# How a nanobody meets an SH3 domain-containing protein

## The target and its site

The target is a bacterial SH3 domain-containing protein, and the chain used here may be only one domain of it. SH3 domains are small, strand-rich folds, best known for binding proline-rich peptides.

Target: MALLRVSGFHNIAAQPQREEELILNTAHIMLAYPDIQSPSRGTLVQLVHGDQILIAMKFDEFWTLVQRET

The binder is a nanobody, a single antibody domain that reaches its target mainly through three loops, CDR1, CDR2 and CDR3. Numbering simply counts along each chain, so it won't match standard antibody schemes.

Starting binder: DVQLVESGGGSVQAGGSLRLSCAASGKILSILSMGWFRQAPGKEREGVAAGSSSSGRTYYADSVKGRFTVSLDNAENTVYLQMNSLKPEDTALYYCAALVVLEDSDGDYYFIQYWGQGTQVTVSS

Every structure and every binding outcome below was computed by a model; nothing was measured.

The site mixes greasy and polar surface. In the starting model, the binder's L32 and L99 lay against the target's Y33, and S33 hydrogen-bonded to that same tyrosine. Y109 covered I36, F111 covered L44, and Q113 hydrogen-bonded to Q52 and the backbone of G50. Y59, in CDR2, sat on M30 and V48. Framework residues F37, R45, G47 and W115 lined the stretch from V48 to G50.

Each mutant below is compared with the parent, meaning the best design so far.

## CDR1 and CDR3 around Y33

The first mutant carried one swap, L99H, in CDR3. L99 had rested on the target's Y33. The outcome for L99H: predicted affinity for the target worsened, so the parent stayed. The model could not place H99 reliably. A likely reason is that a more polar ring replaced a purely greasy contact.

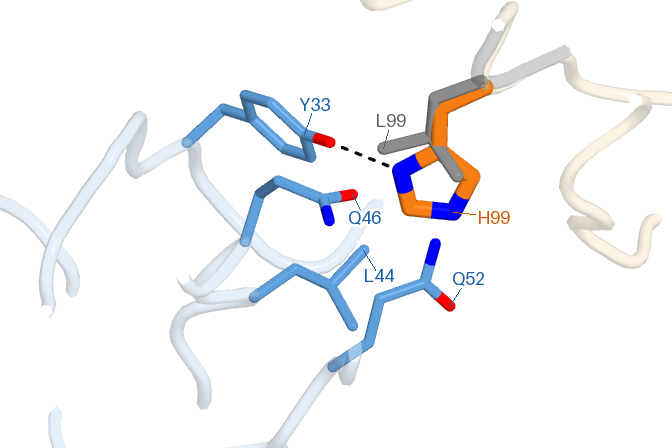
L99H, with the old side chain in gray, the new one in orange and the target's Y33, L44, Q46 and Q52 in blue. Each close-up shows one of several predicted models, with close polar atoms joined by dashes; only those that persist from model to model count as bonds in the text.

The next mutant paired S33D in CDR1 with Y109Q in CDR3. S33 had hydrogen-bonded to Y33; Y109 had packed on I36 and bonded through its backbone to Q37. In comparison to the parent, the binder carrying both swaps showed a predicted gain in affinity, and it became the new parent. D33 now hydrogen-bonded to both Y33 and Q46 and touched L31, while Q109 kept the contacts of the old tyrosine. The new contacts point to D33, whose acidic group can accept hydrogen bonds from both partners, but the swaps were not tested apart.

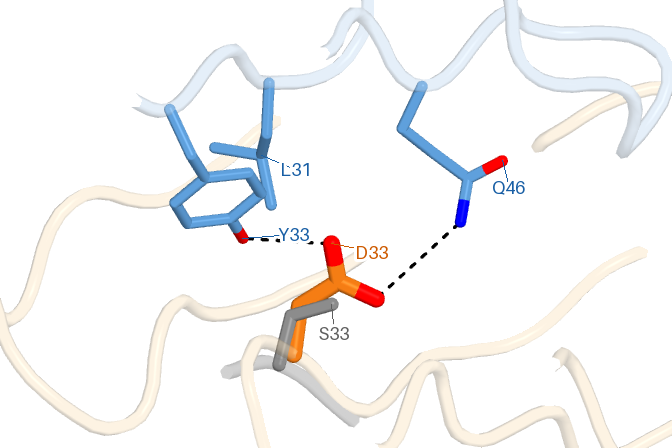
S33D beside the target's L31, Y33 and Q46.

## CDR3 from D108 to Q113

Q113H came next. In the parent, Q113 hydrogen-bonded to Q46 and to the backbone of G50. With Q113H, the predicted affinity of the binder for the target fell sharply, and the parent stayed. H113 had no dependable position in the model. Perhaps the imidazole ring could not stand in for glutamine's amide.

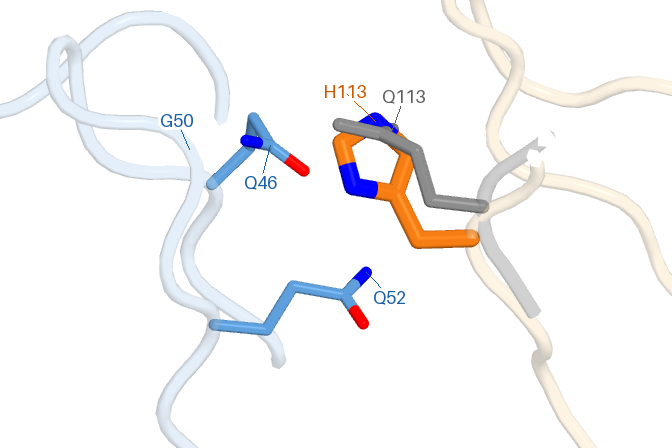
Q113H beside the target's Q46, G50 and Q52.

Q113 then changed again, to tyrosine, together with Y59D in CDR2. Y59 had packed on M30 and V48. Y59D and Q113Y vs. the parent, in predicted binding: a large advantage to the parent, which was kept. Neither new side chain could be placed with confidence. An acid is a poor match for greasy M30 and V48, which may be part of the reason, though the two swaps cannot be separated.

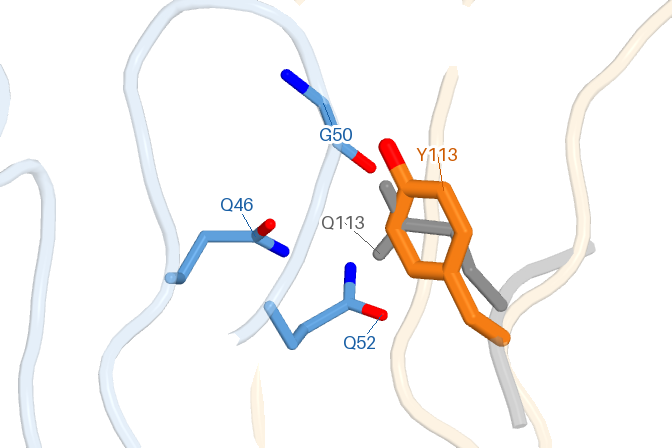
Q113Y laid onto the earlier design's pose, with the target's Q46, G50 and Q52.

D108I changed a CDR3 residue that only grazed the target's Q37. Seemingly, the D108I variant's predicted affinity, compared with that of the parent, was lower, and the parent stayed. I108 found no lasting contact, and the whole binder settled differently. The contacts say little about why; a greasy side chain without a partner probably offered nothing in return.

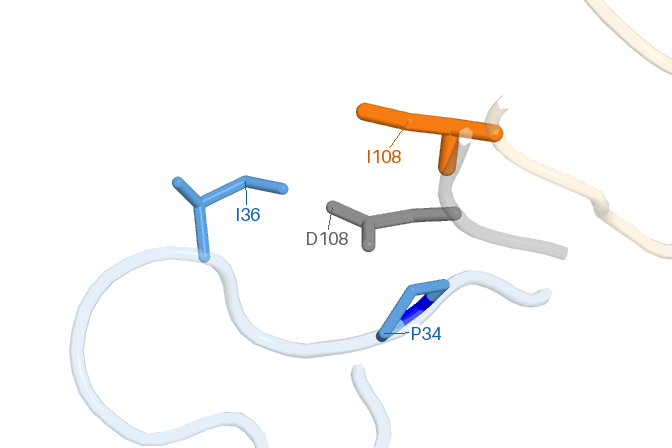
D108I, with the old binder laid onto the new pose, near the target's P34 and I36.

## CDR1 and its CDR3 neighbors

The next mutant joined D33Y to Q113D. D33 held Y33 and Q46 by hydrogen bonds and packed on L31; Q113 held Q46 and the backbone of G50. The outcome for the pair: predicted affinity for the target worsened greatly, and the parent stayed. Neither new residue had a trustworthy placement. Tyrosine is much bulkier than aspartate and carries no charge, so D33's role was probably lost, but Q113D may have done as much harm.

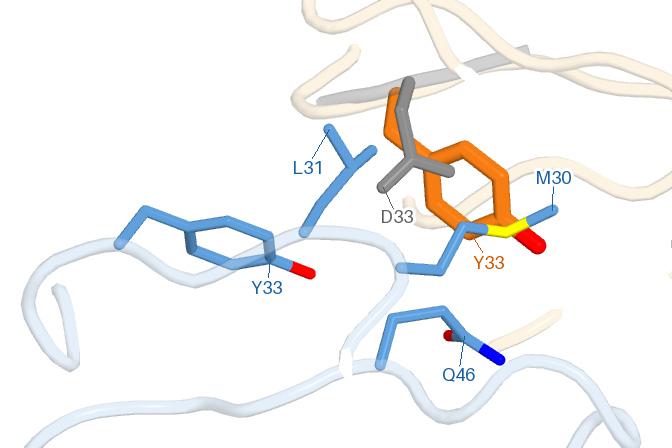
D33Y beside the target's M30, L31, Y33 and Q46.

L32V and L99G were tried together. L32 packed on Y33 and also made a backbone hydrogen bond to it, while L99 now lay on Q52. In comparison to the parent, this binder showed a large predicted loss of affinity, and it was not carried forward. Both positions became uncertain in the model. Each swap removed greasy bulk, with glycine removing the whole side chain, so lost packing is a reasonable guess.

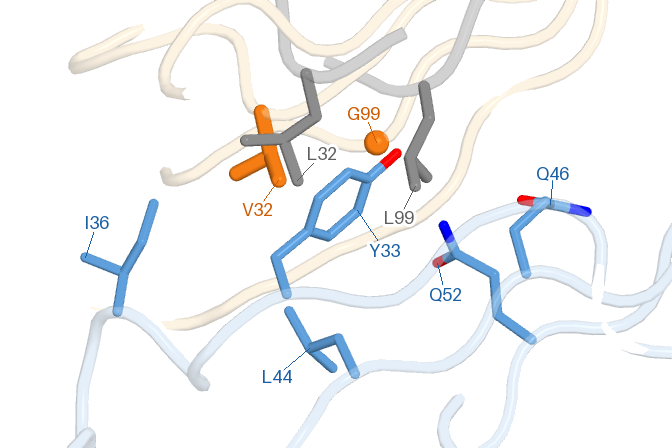
L32V and L99G near the target's Y33, I36, L44, Q46 and Q52.

## CDR2 and position 111

G51I in CDR2 was combined with F111L in CDR3. G51 made only slight contact with L31, whereas F111 packed on I12, I36 and L44. With G51I and F111L, the predicted affinity of the binder for the target dropped a long way, and the parent stayed. Neither replacement settled into a reliable position. Leucine is smaller than phenylalanine and isoleucine far larger than glycine, so either change in size could have hurt.

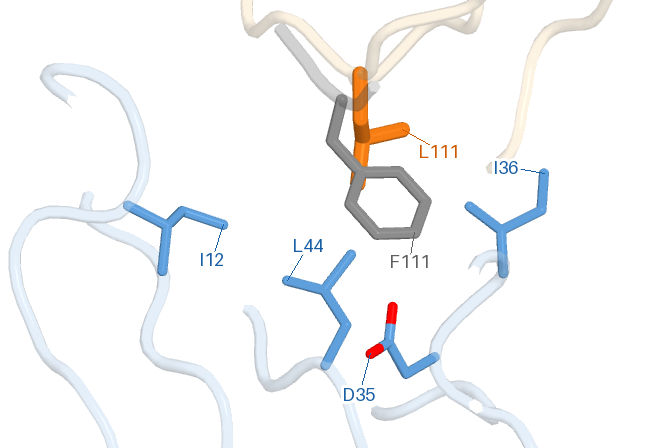
F111L laid onto the earlier design's pose, with the target's I12, D35, I36 and L44.

Next came D33E with R57H. D33 had its bonds to Y33 and Q46; R57, in CDR2, brushed L31 and F59. D33E and R57H vs. the parent, in predicted binding: a large advantage to the parent, which remained. E33 kept its bond to Y33 and its packing but lost the bond to Q46, and the pose moved. The charge was unchanged, so glutamate's extra length may be what fitted poorly, with R57H a possible contributor.

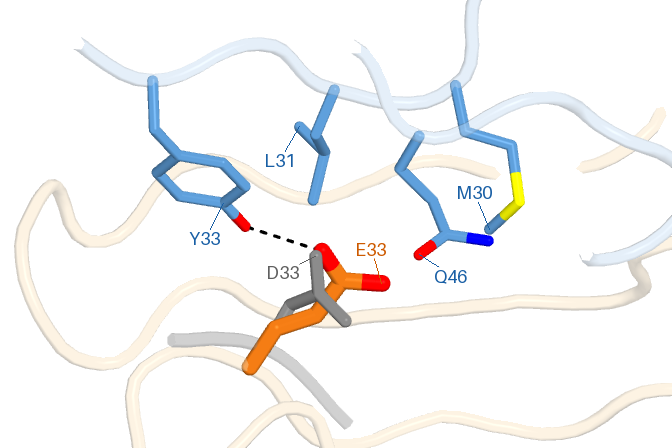
D33E beside the target's M30, L31, Y33 and Q46.

F111R was tested alone. F111 still packed on I12, I36 and L44. Seemingly, the F111R variant's predicted affinity, compared with that of the parent, was higher, and it became the new parent. R111 formed a salt bridge with the target's D35 and kept contact with L44. Since this was the only swap, the gain belongs to it, and the pairing of opposite charges is the likeliest reason.

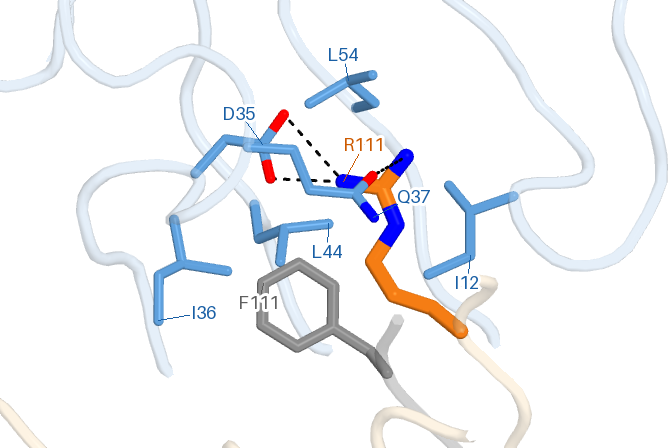
F111R among the target's I12, D35, I36, Q37, L44 and L54.

## CDR1 and CDR3 side by side

L32R and L99M followed as a pair. In this parent, L32 packed on Y33 and I36, and L99 on I12 and Q52. The outcome for the pair: predicted affinity for the target improved, and this mutant became the parent. R32 stayed on Y33 and hydrogen-bonded to the backbone of P34, while M99 packed on L44 and Q52. R111 also gained a hydrogen bond to the backbone of I12. Arginine's added polar reach may have helped, but the credit cannot be divided.

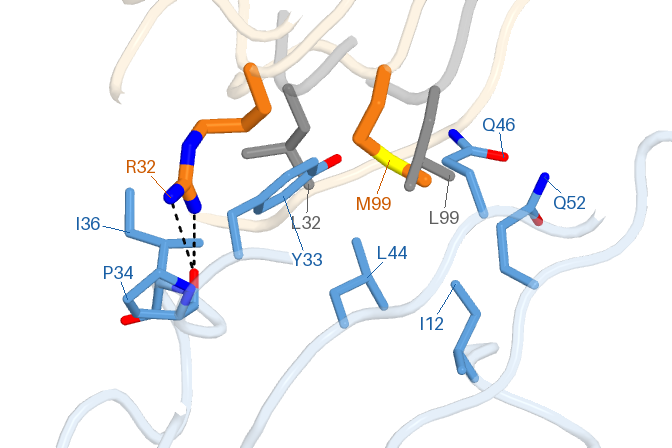
L99M and L32R among the target's I12, Y33, P34, I36, L44, Q46 and Q52.

D33T was then paired with V101L. D33 bonded to Y33 and Q46 and packed on both and on L31; V101, in CDR3, packed on I36. In comparison to the parent, the binder carrying these swaps showed a predicted loss of affinity, and the parent stayed. T33 kept its packing on L31 and Y33 but lost both hydrogen bonds, while L101 still covered I36. Loss of the acidic group is the more visible change, though V101L was not tested alone.

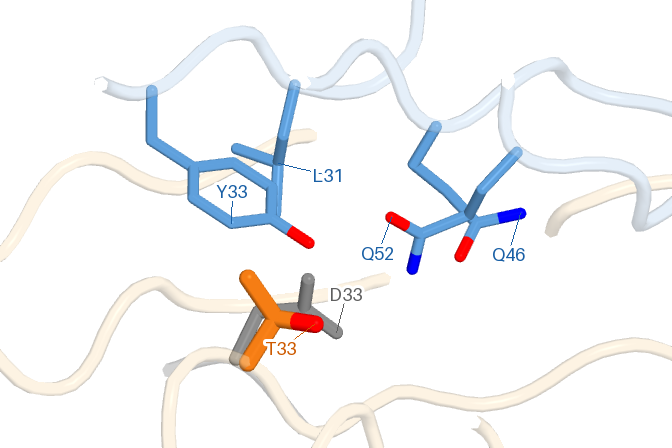
D33T beside the target's L31, Y33, Q46 and Q52.

R32L, which restored the original leucine, came with Y59W. R32 touched Y33 and the backbone of P34; Y59 packed on M30 and V48. With R32L and Y59W, the predicted affinity of the binder for the target stayed about where it was, so the parent was kept. L32 packed on Y33 and I36, and W59 covered the same two residues as the tyrosine. One large aromatic replaced another at 59, which may explain the tolerance, though a small gain and a small loss could also have canceled.

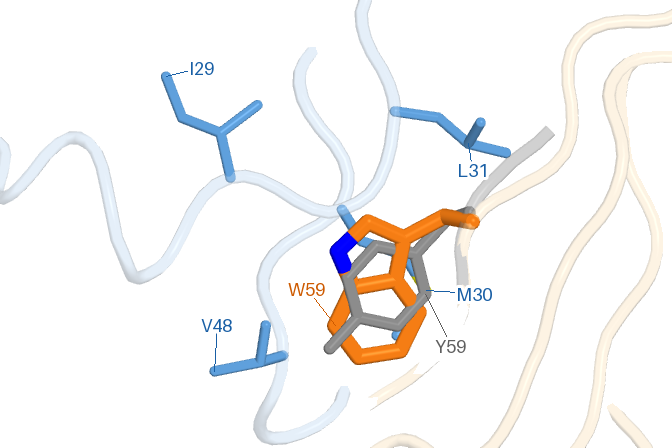
Y59W beside the target's I29, M30, L31 and V48.

D33S, another return to the starting residue, was joined to V101Y. D33 had the same contacts as before, and V101 packed on I36. D33S and V101Y vs. the parent, in predicted binding: a large advantage to the parent, which stayed. S33 kept Y33 but lost Q46 and L31. Y101 actually gained hydrogen bonds, to D35 and the backbone of I36, while R111 lost its contacts with I12. The extra bonds evidently did not make up for the rest, perhaps because the acid at 33 was gone.

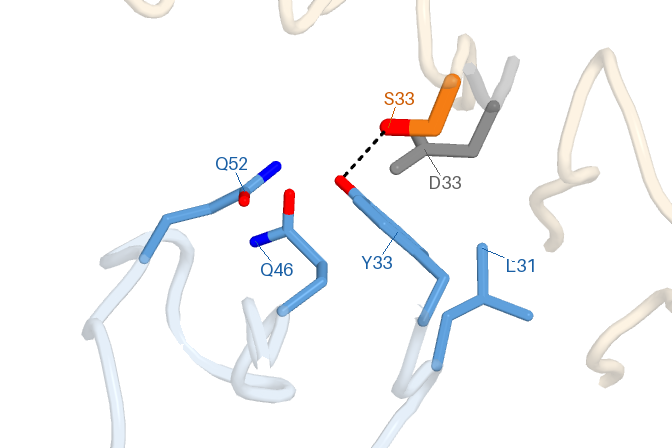
D33S beside the target's L31, Y33, Q46 and Q52.

## The CDR2 floor and the end of CDR3

A50F and S52W enlarged two small CDR2 residues that both packed on L31. Seemingly, this variant's predicted affinity, compared with that of the parent, was much lower, and the parent stayed. F50 reached M30 as well as L31, and W52 moved onto Y33, but D33 lost its packing on Q46 and Y59 its packing on V48. The added bulk probably disturbed its neighbors.

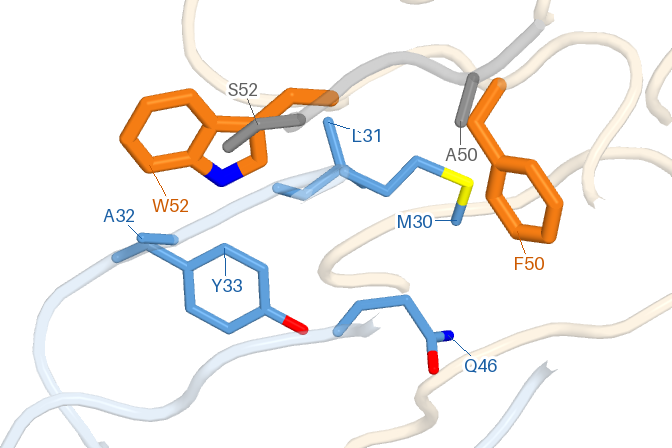
A50F and S52W beside the target's M30, L31, A32, Y33 and Q46.

R111V was combined with Q113I. R111 held D35 by a salt bridge, bonded to Q37 and the backbone of I12, and packed on I36 and L44; Q113 bonded to Q46 and packed on Q52. The outcome for the pair: predicted affinity for the target worsened greatly, and the parent stayed. Neither new side chain could be positioned reliably. Both swaps traded polar groups for purely greasy ones, a likely cause, though their shares are unknown.

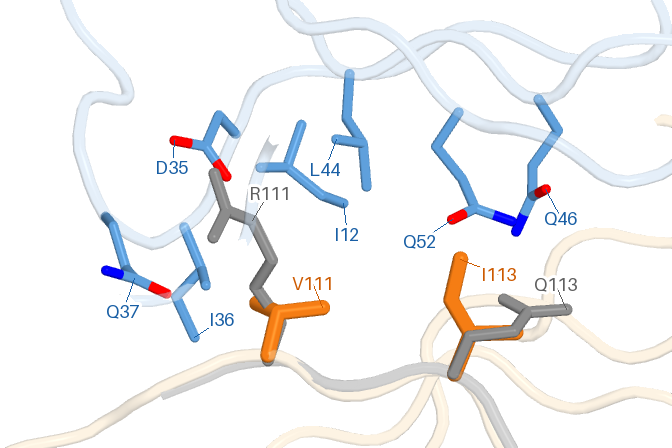
R111V and Q113I laid onto the earlier design's pose, with the target's I12, D35, I36, Q37, L44, Q46 and Q52.

The overall best design was therefore the parent that came out of L32R and L99M. It carries L32R, S33D, L99M, Y109Q and F111R, and its predicted affinity is far better than that of the starting binder.

Best design: DVQLVESGGGSVQAGGSLRLSCAASGKILSIRDMGWFRQAPGKEREGVAAGSSSSGRTYYADSVKGRFTVSLDNAENTVYLQMNSLKPEDTALYYCAAMVVLEDSDGDQYRIQYWGQGTQVTVSS

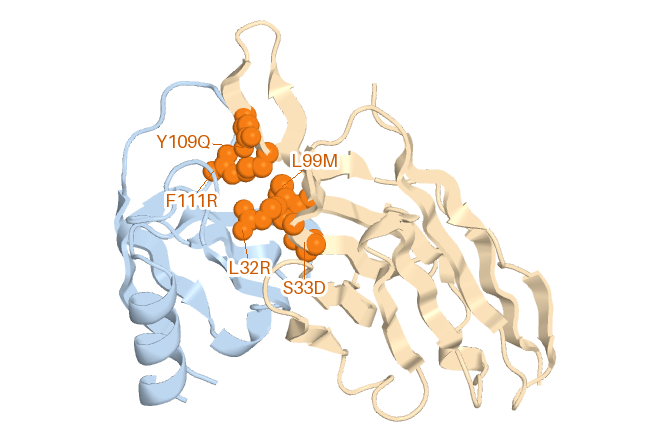
The whole final complex, with the target in pale blue, the binder in pale orange and the side chains that differ from the start as orange spheres.

## What this target wants from a binder

The predictions favor a short acid at binder position 33, facing the target's Y33 and Q46. Serine, threonine, glutamate and tyrosine all accompanied losses there, though always alongside a second swap.

Position 111 favors arginine, which can pair with the target's D35 while still packing on L44. It beat phenylalanine on its own; leucine and valine appeared only in pairs that fell far.

Position 113 favors glutamine, set against Q46, G50 and Q52. Histidine alone cost a great deal, and tyrosine, aspartate and isoleucine did no better in company.

Position 99 favors a greasy side chain with some length, methionine or leucine; histidine hurt, and glycine sat in a losing pair. Position 32 appears to accept arginine or leucine against Y33. Position 59 wants a large aromatic over M30 and V48, and an acid there looks risky.

In CDR2, small residues at 50 and 52 look safer than bulky aromatics. At 101, valine over I36 remains the best supported choice, and at 108 aspartate is preferred to isoleucine. The framework contacts of F37, R45, G47 and W115 were never varied, so keeping them is the cautious course.